The starting design is a 64-residue minibinder that lays two helices against a YpoC family protein from Mesobacillus maritimus.

Target sequence: MGKLIHVPNELIHPYFFPILKIEWEEEQSLNQQYPFHHEIAYYSEIPYIRPWETPEKSILILLTEWKSVKAELEQSISRGEKGKILTLMKRAIILLFEFLFWTNKTPVLFPMGTIHELKIKPMNCQERIEFILSKPSLYHAFVQLSELFNEQEKHFMKAQVLAKKIRE

Starting binder: SIRREIRDLRRWLRMSRRLFARSKRKFRKGKLPEEHFAYAERDFRETEAEYLRDIRFLERLLRQ

Predicted starting complex, target first:
Amino acid sequence: MGKLIHVPNELIHPYFFPILKIEWEEEQSLNQQYPFHHEIAYYSEIPYIRPWETPEKSILILLTEWKSVKAELEQSISRGEKGKILTLMKRAIILLFEFLFWTNKTPVLFPMGTIHELKIKPMNCQERIEFILSKPSLYHAFVQLSELFNEQEKHFMKAQVLAKKIRE
Amino acid sequence: SIRREIRDLRRWLRMSRRLFARSKRKFRKGKLPEEHFAYAERDFRETEAEYLRDIRFLERLLRQ
Repeated sequence: MGKLIHVPNELIHPYFFPILKIEWEEEQSLNQQYPFHHEIAYYSEIPYIRPWETPEKSILILLTEWKSVKAELEQSISRGEKGKILTLMKRAIILLFEFLFWTNKTPVLFPMGTIHELKIKPMNCQERIEFILSKPSLYHAFVQLSELFNEQEKHFMKAQVLAKKIRE
Repeated sequence: SIRREIRDLRRWLRMSRRLFARSKRKFRKGKLPEEHFAYAERDFRETEAEYLRDIRFLERLLRQ
């Protein structure tokens, strides 16, 4: 039986948490259903894995999931399945926020203005995300999201190459 | 504020128009599936109309 907790102030955003109460489970695998579940644990002071401390591993895992979600999105677009597109876009947008913040070795943090503080990010990132969130079912929301992923991947790979050179 | 909403809608309209123009170019080059372009075009036309309608409505409120 889970414990009722509040969405941390740092994660309040109506798109991700329309209801501000979370039933946090003792079985940690069940908590993976929540957006930003690593950050929920962190801001709630619950011991848990912190992917932003090991971005070299955690980002590769999230990019594997992005490739899968992107393929499903392309299929759903081909079929005109708007409800499925909305569900998949929500998952993809969560992955984008994780990618942006974890590349910068920090947990996801709202409000959206915190994106301006990130050193490694796509150009005009906040404005482009605001466009996506205005109507996530839009075909061009998906196009914009895909471009943000591609741009952040280039930044991430560049940062990994540089980190290797400094250690050498 | 009403002025901020109009600014956001105009920005989203410009972004939508730019992205659709790029999708149209990709389609002409054979780099976009026909079913994806059909969805993109219908979706864009509906969304452009909505943005313009909302902008006109908000501009009218400012003039009152």

Helix 1 rests Trp12, Met15 and Leu19 on the target's Phe131, between salt bridges from Arg11 to Glu127 and Arg22 to Glu147. Helix 2 runs past the target's Ile77, Leu138 and Tyr139. Residue numbers above 64 always belong to the target, and the rest to the binder.

All structures and binding outcomes here come from computer prediction, with nothing measured. Each round mutates the parent, meaning the best design so far.

What does Glu35Lys/Arg42Ser/Thr47Gly do to the starting design? Predicted binding is stronger, and this becomes the parent. On helix 2, Lys35 touches the target's Ser78 as glutamate did, position 42 still has no lasting contact, and Gly47 gives up most of threonine's contact with Leu138. Meanwhile Ser16 reaches Phe131, Tyr51 meets Lys135, and Glu46 pairs with Lys82. Removing bulk may let the helices settle differently, but no single mutation can take the credit.

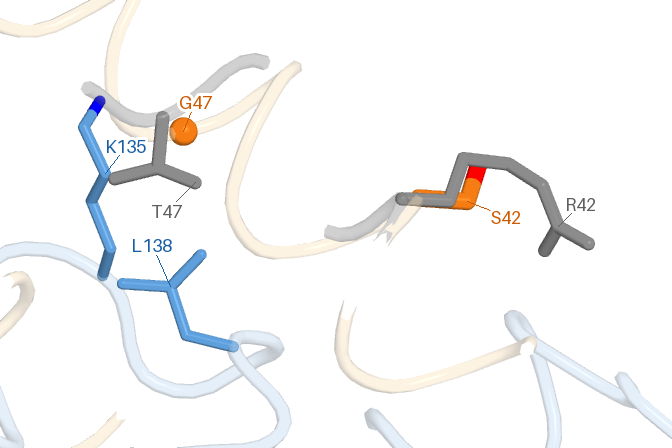
Thr47Gly and Arg42Ser near the target's Lys135 and Leu138, with old side chains gray, new ones orange and target residues blue. Only one of the repeated predictions is pictured each time, with dashes for its possible hydrogen bonds; only those that persist from model to model count as bonds in the text.

How does Met15Trp/Arg22Met fare? Predicted binding is much weaker, so the parent stays. Trp15 keeps methionine's contact with the target's Phe131, adds Arg128 and hydrogen-bonds to Glu127. Uncharged Met22, however, cannot form arginine's salt bridge and only grazes Glu147, which is the likelier cause.

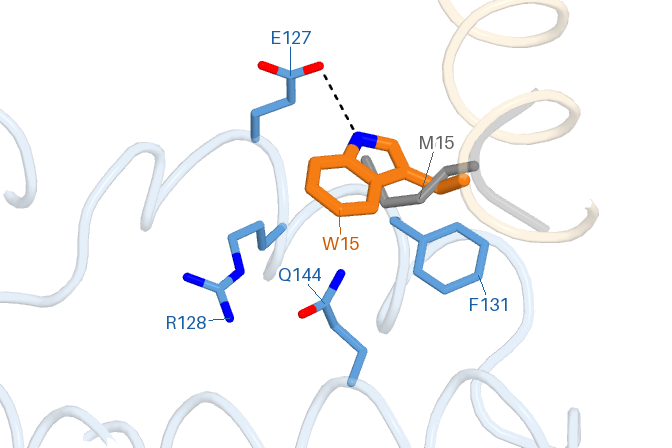
Met15Trp with the target's Glu127, Arg128, Phe131 and Gln144.

What follows from Ser16Trp/His36Met/Tyr51Lys? The set is predicted to be very harmful and is dropped. Trp16 extends beyond the target's Phe131 to Leu138 and His140, but helix 2 pays a price. Met36 lacks histidine's hydrogen bond to the Glu74 backbone, Lys51 abandons tyrosine's hold on Ser134, Lys135 and Leu138, and Asp43 loses its bond to the Tyr139 backbone. These losses may outweigh the added surface.

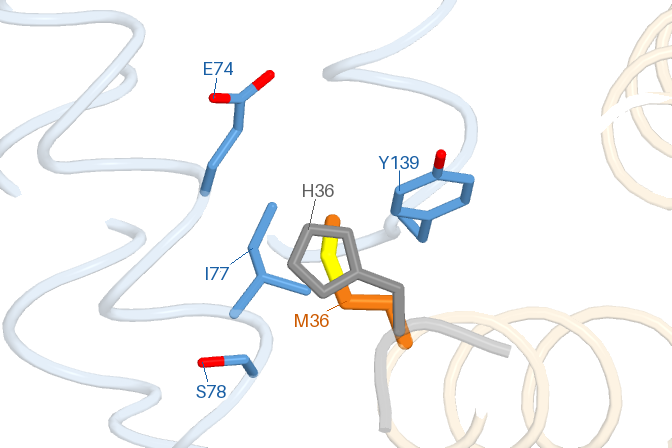
His36Met with the target's Glu74, Ile77, Ser78 and Tyr139.

And Ser16Tyr/Leu19Asn/Phe20Asn on helix 1? Predicted binding falls sharply, leaving the parent in place. Tyr16 spreads over the target's Phe131, Leu138 and His140. Asn19 loses leucine's contact with Phe131, and Asn20 hydrogen-bonds to His140 where phenylalanine lay against it. Small polar side chains probably cover this aromatic patch poorly, though crowding at 16 could also contribute.

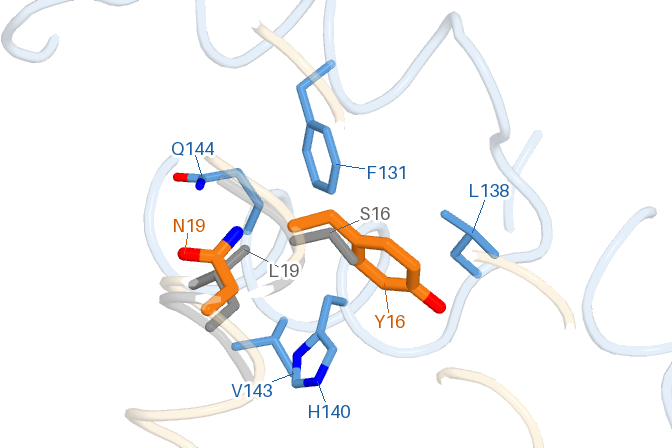
Leu19Asn and Ser16Tyr among the target's Phe131, Leu138, His140, Val143 and Gln144.

What is the effect of Arg11Met/Trp12Asn? The pair is predicted to be harmless but no improvement, so it is not kept. Met11 lets go of the target's Glu127, and Asn12 retains Phe131 while losing tryptophan's contacts with Glu130 and Ser134. Neither that salt bridge nor the large ring appears essential here.

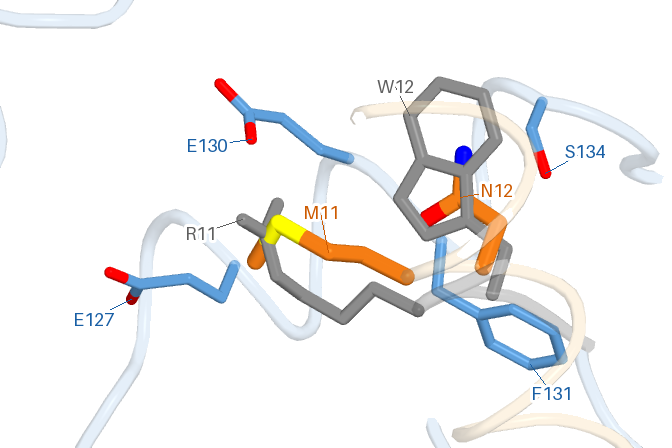
Trp12Asn and Arg11Met near the target's Glu127, Glu130, Phe131 and Ser134.

What happens with Met15Ala/Ser23Pro? Predicted binding is far weaker, and the variant, which finds no reliable placement, is discarded. Alanine is probably too short to replace methionine against the target's Phe131. Proline removes the hydroxyl that bonded to His140 and tends to disrupt helices, so either mutation could be responsible.

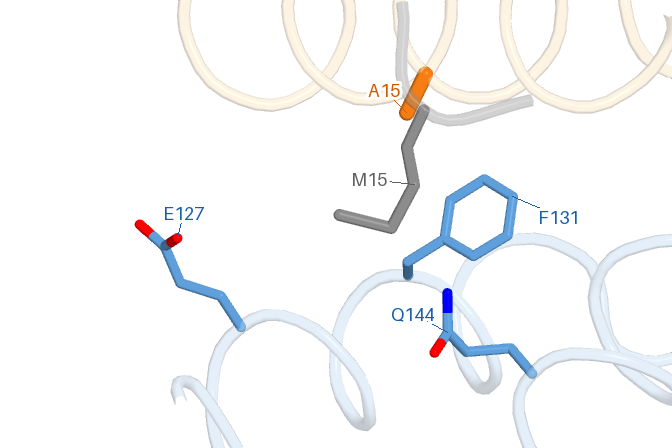
Met15Ala with the target's Glu127, Phe131 and Gln144.

How does Trp12Asn/Met15Trp compare with the parent? It is predicted to be helpful, and both mutations carry forward. Trp15 lies against the target's Arg128 as well as Phe131, while the smaller Asn12 still touches Phe131 and Ser134. Leu19 gains Gln144, and Arg11 switches its salt bridge from Glu127 to Glu130. A broad ring seems to suit position 15, which casts more suspicion on Arg22Met earlier, although Asn12 may also make room for it.

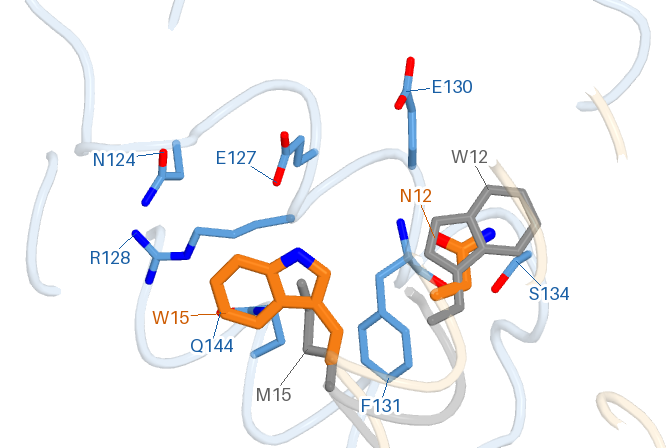
Met15Trp and Trp12Asn with the target's Asn124, Glu127, Arg128, Glu130, Phe131, Ser134 and Gln144.

Where does Trp15Tyr/Tyr39Val/Asp43Leu lead? To much weaker predicted binding, so the parent stands. The binder adopts a different pose: position 15 leaves the target's Arg128 and Phe131 for Glu74, Phe142 and Val143, and position 39 leaves Ile77 and Tyr139 for Gly80. Leu43 stays near Tyr139 but lacks aspartate's hydrogen-bonding side chain. With so much moving, blame is hard to assign.

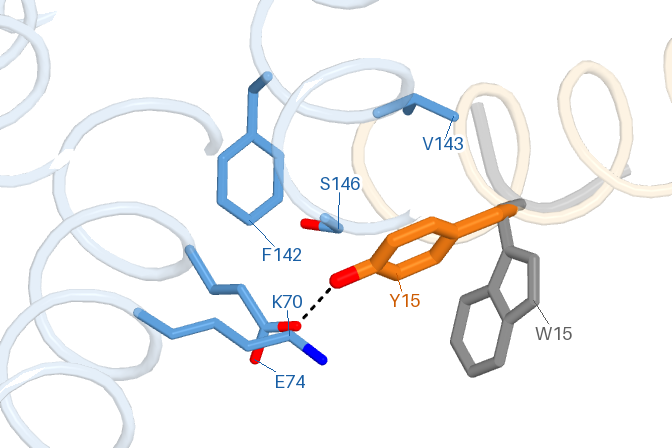
Trp15Tyr near the target's Lys70, Glu74, Phe142, Val143 and Ser146, with the old binder laid onto the new pose.

What about Arg22Lys/Asp43Pro? This pair is predicted to be severely harmful and is rejected, with no dependable binding arrangement emerging. Lysine keeps the charge that paired with the target's Glu147, though with less reach. Proline seems the greater risk, since it can kink helix 2 and removes the carboxylate that bonded to the Tyr139 backbone.

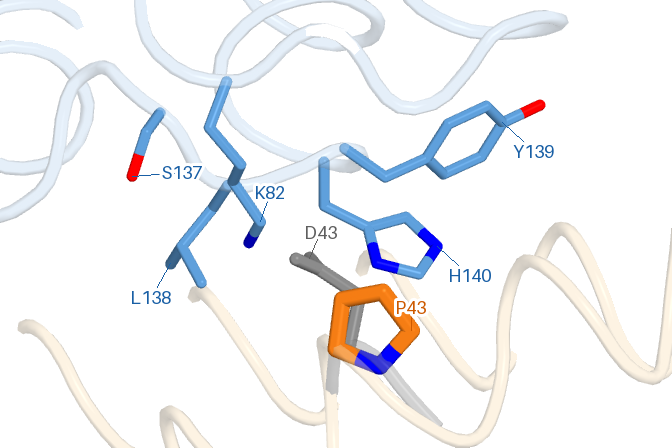
Asp43Pro near the target's Lys82, Ser137, Leu138, Tyr139 and His140, with the variant laid onto the parent's pose.

How does the design respond to Leu19Ile/Tyr51Phe? Predicted binding is much weaker, and neither mutation is kept. Ile19 preserves leucine's contacts with the target's Phe131, His140 and Gln144 and adds Val143, but the backbone hydrogen bond to His140 disappears. Phe51 still meets Lys135, without a hydroxyl to bond to Ser134. Isoleucine's branching or the missing hydroxyl may matter, though the contacts hardly explain so large a drop.

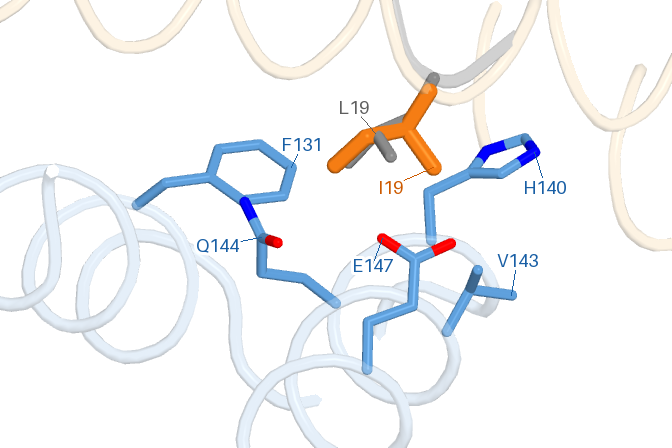
Leu19Ile among the target's Phe131, His140, Val143, Gln144 and Glu147.

What comes of Ser16Leu/Tyr39Lys? Predicted binding is stronger, making this the new parent. Serine touched only the target's Phe131, whereas Leu16 spans Phe131 and His140, plausibly filling a hydrophobic space. Lys39 keeps tyrosine's contacts with Ile77 and Tyr139, presumably through its long carbon chain. Arg11 regains its salt bridge to Glu127, while Leu19 and Ser23 lose their hydrogen bonds to His140, which therefore look dispensable. The mutations share the credit.

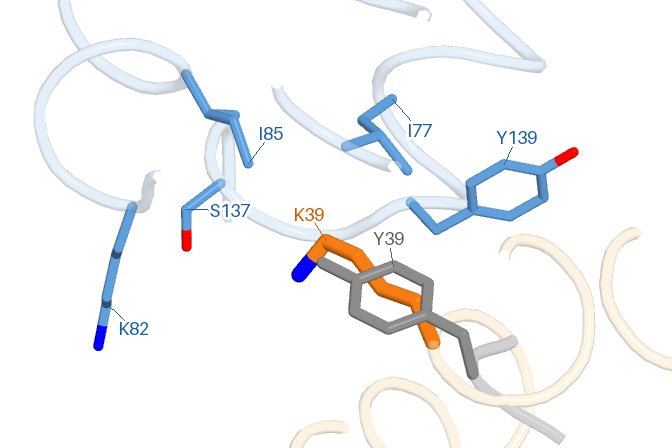
Tyr39Lys with the target's Ile77, Lys82, Ile85, Ser137 and Tyr139.

What does Arg11His/Lys39Phe bring? A large loss in predicted binding, so the parent remains. His11 hydrogen-bonds to the target's Glu127 but gives up arginine's salt bridges to Glu127 and Glu130. Phe39 touches Ile77 and Tyr139 as lysine did, yet nearby His36 loses Ile77, Ser78 and Tyr139. Earlier designs tolerated methionine at 11 and tyrosine at 39, so neither lost charge nor a ring is a sufficient explanation; the disturbance of His36 may contribute.

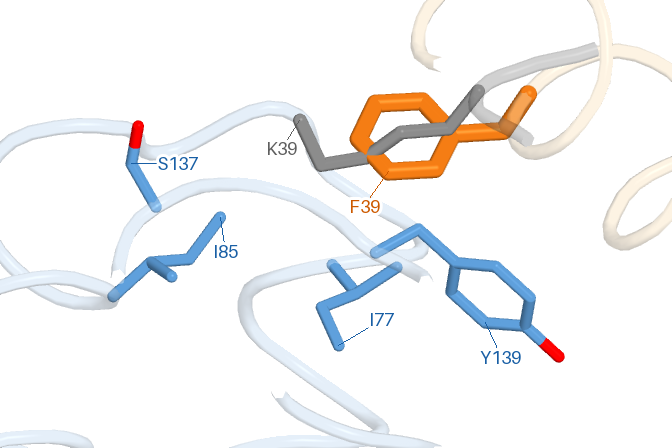
Lys39Phe with the target's Ile77, Ile85, Ser137 and Tyr139.

How does Trp15Ala/Phe44Asn/Tyr51Leu turn out? It is predicted to be very harmful and is set aside, with no credible pose to inspect. Alanine removes the ring that covered the target's Glu127, Arg128, Phe131 and Gln144, and Leu51 cannot make tyrosine's hydrogen bond to Ser134. Phe44 only brushed His140, but may have supported the binder's own fold.

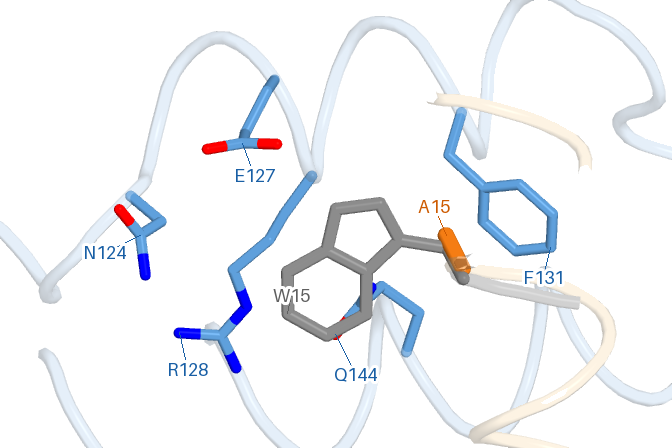
Trp15Ala near the target's Asn124, Glu127, Arg128, Phe131 and Gln144, with the variant laid onto the parent's pose.

What changes with Arg22Tyr/Ala40Asn? Predicted binding drops steeply, and the parent is retained. Tyr22 scarcely reaches the target's Glu147, so the salt bridge is gone. Asn40 touches Tyr139 and bonds to His140, as alanine did through its backbone, but brings more bulk. Trp15 also slips off Glu127 and Gln144. The lost charge pair is again a suspect, alongside crowding at 40.

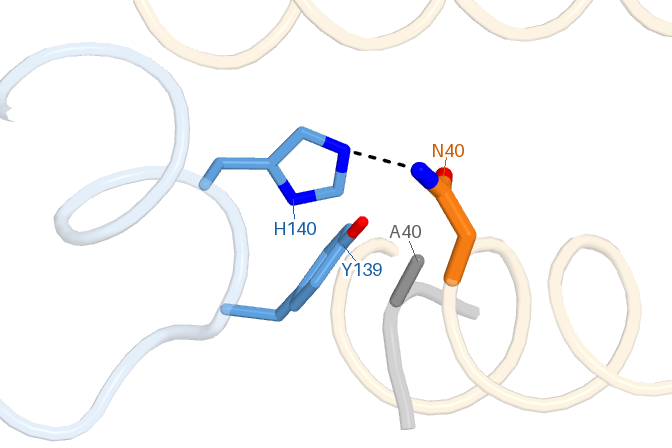
Ala40Asn beside the target's Tyr139 and His140.

How about Asn12Trp/Gly47Glu? Predicted binding is far weaker, so both are dropped. Trp12 adds the target's Glu127 to asparagine's contact with Phe131, and Glu47 touches Leu138 and forms a salt bridge with Lys135, both of which glycine hardly reached. However, Arg11 loses its bridge to Glu130 and Trp15 its hydrogen bond to Glu127. The added bulk may displace better interactions.

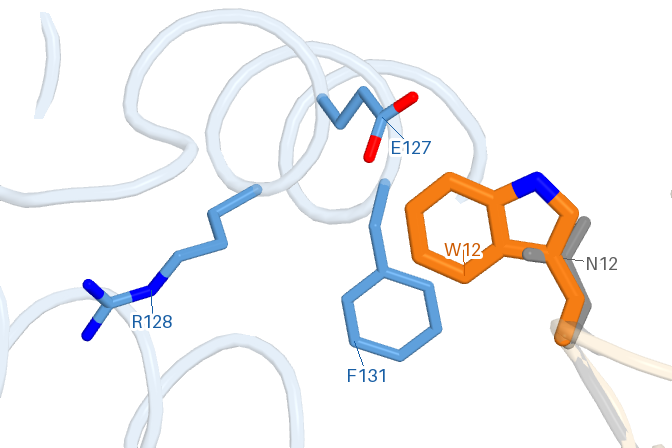
Asn12Trp near the target's Glu127, Arg128 and Phe131, with the old binder laid onto the new pose.

What results from Trp15Arg/Ser23Pro? The combination is predicted to be highly harmful and is not adopted; its position on the target is uncertain. Arginine replaces the broad ring on the target's Phe131 with a flexible, charged chain beside the similarly charged Arg128. Ser23 had little contact left to lose, but proline could distort helix 1.

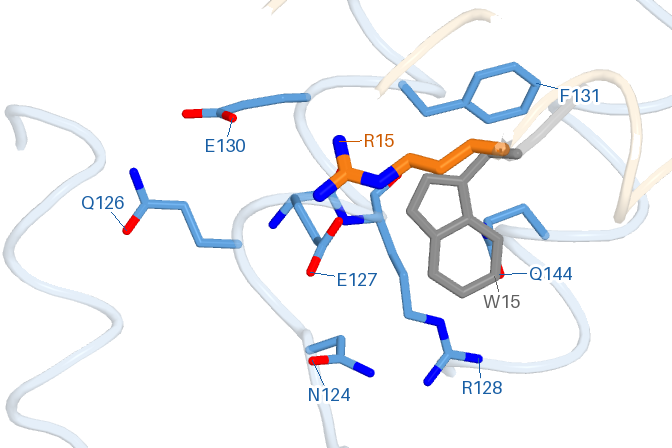
Trp15Arg near the target's Asn124, Gln126, Glu127, Arg128, Glu130, Phe131 and Gln144, with the variant laid onto the parent's pose.

And what does Asn12Ala/Asp43Leu do? Predicted binding is much weaker, no trustworthy pose appears, and the parent stays. Ala12 shortens a side chain that touched the target's Phe131. Leu43 resembles aspartate in size but cannot accept its side-chain hydrogen bond from the Tyr139 backbone. Every variant replacing Asp43 fares badly, which points to that position, although it never changes alone.

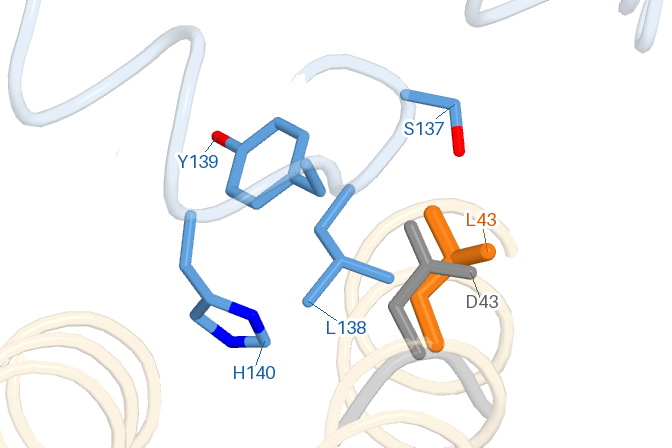
Asp43Leu near the target's Ser137, Leu138, Tyr139 and His140, with the variant laid onto the parent's pose.

The best design overall is the one from the Ser16Leu/Tyr39Lys round, carrying Trp12Asn/Met15Trp/Ser16Leu/Glu35Lys/Tyr39Lys/Arg42Ser/Thr47Gly. Its predicted binding is far stronger than the starting design's, and its interface is modelled with confidence.

Final binder: SIRREIRDLRRNLRWLRRLFARSKRKFRKGKLPEKHFAKAESDFREGEAEYLRDIRFLERLLRQ

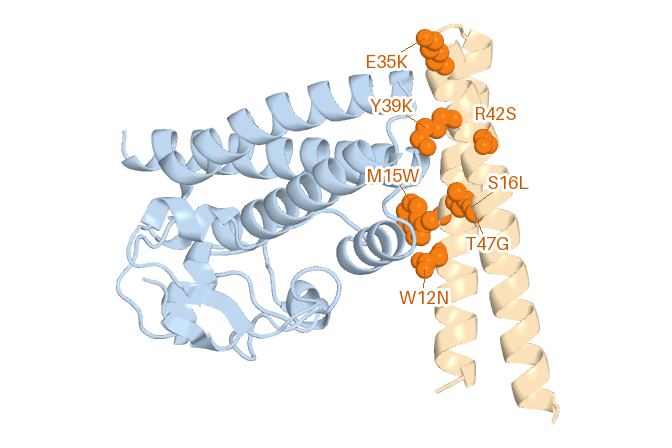
The whole final complex, with the target pale blue, the binder pale orange and side chains that differ from the start as orange spheres.

On helix 1, the predictions favor hydrophobic cover for the target's Phe131 and His140: a broad tryptophan at 15, leucines at 16 and 19, and phenylalanine at 20, with a smaller asparagine at 12. Arginines flank this patch, and Arg22 pairing with Glu147 appears more important than Arg11 pairing with Glu127 and Glu130.

On helix 2, they favor His36 and a long Lys39 against the target's Ile77 and Tyr139, small residues at 40 and 47, Asp43 bonding to the Tyr139 backbone, and Tyr51 offering its hydroxyl to Ser134.

Because mutations always come in groups, these preferences are inferences. The predictions argue against prolines in the helices, alanine or arginine at 15, large rings at 16, small polar residues at 19 and 20, neutral residues at 22, and replacing Asp43 or Tyr51. Extra contacts that come at the expense of these anchors tend to accompany weaker predicted binding.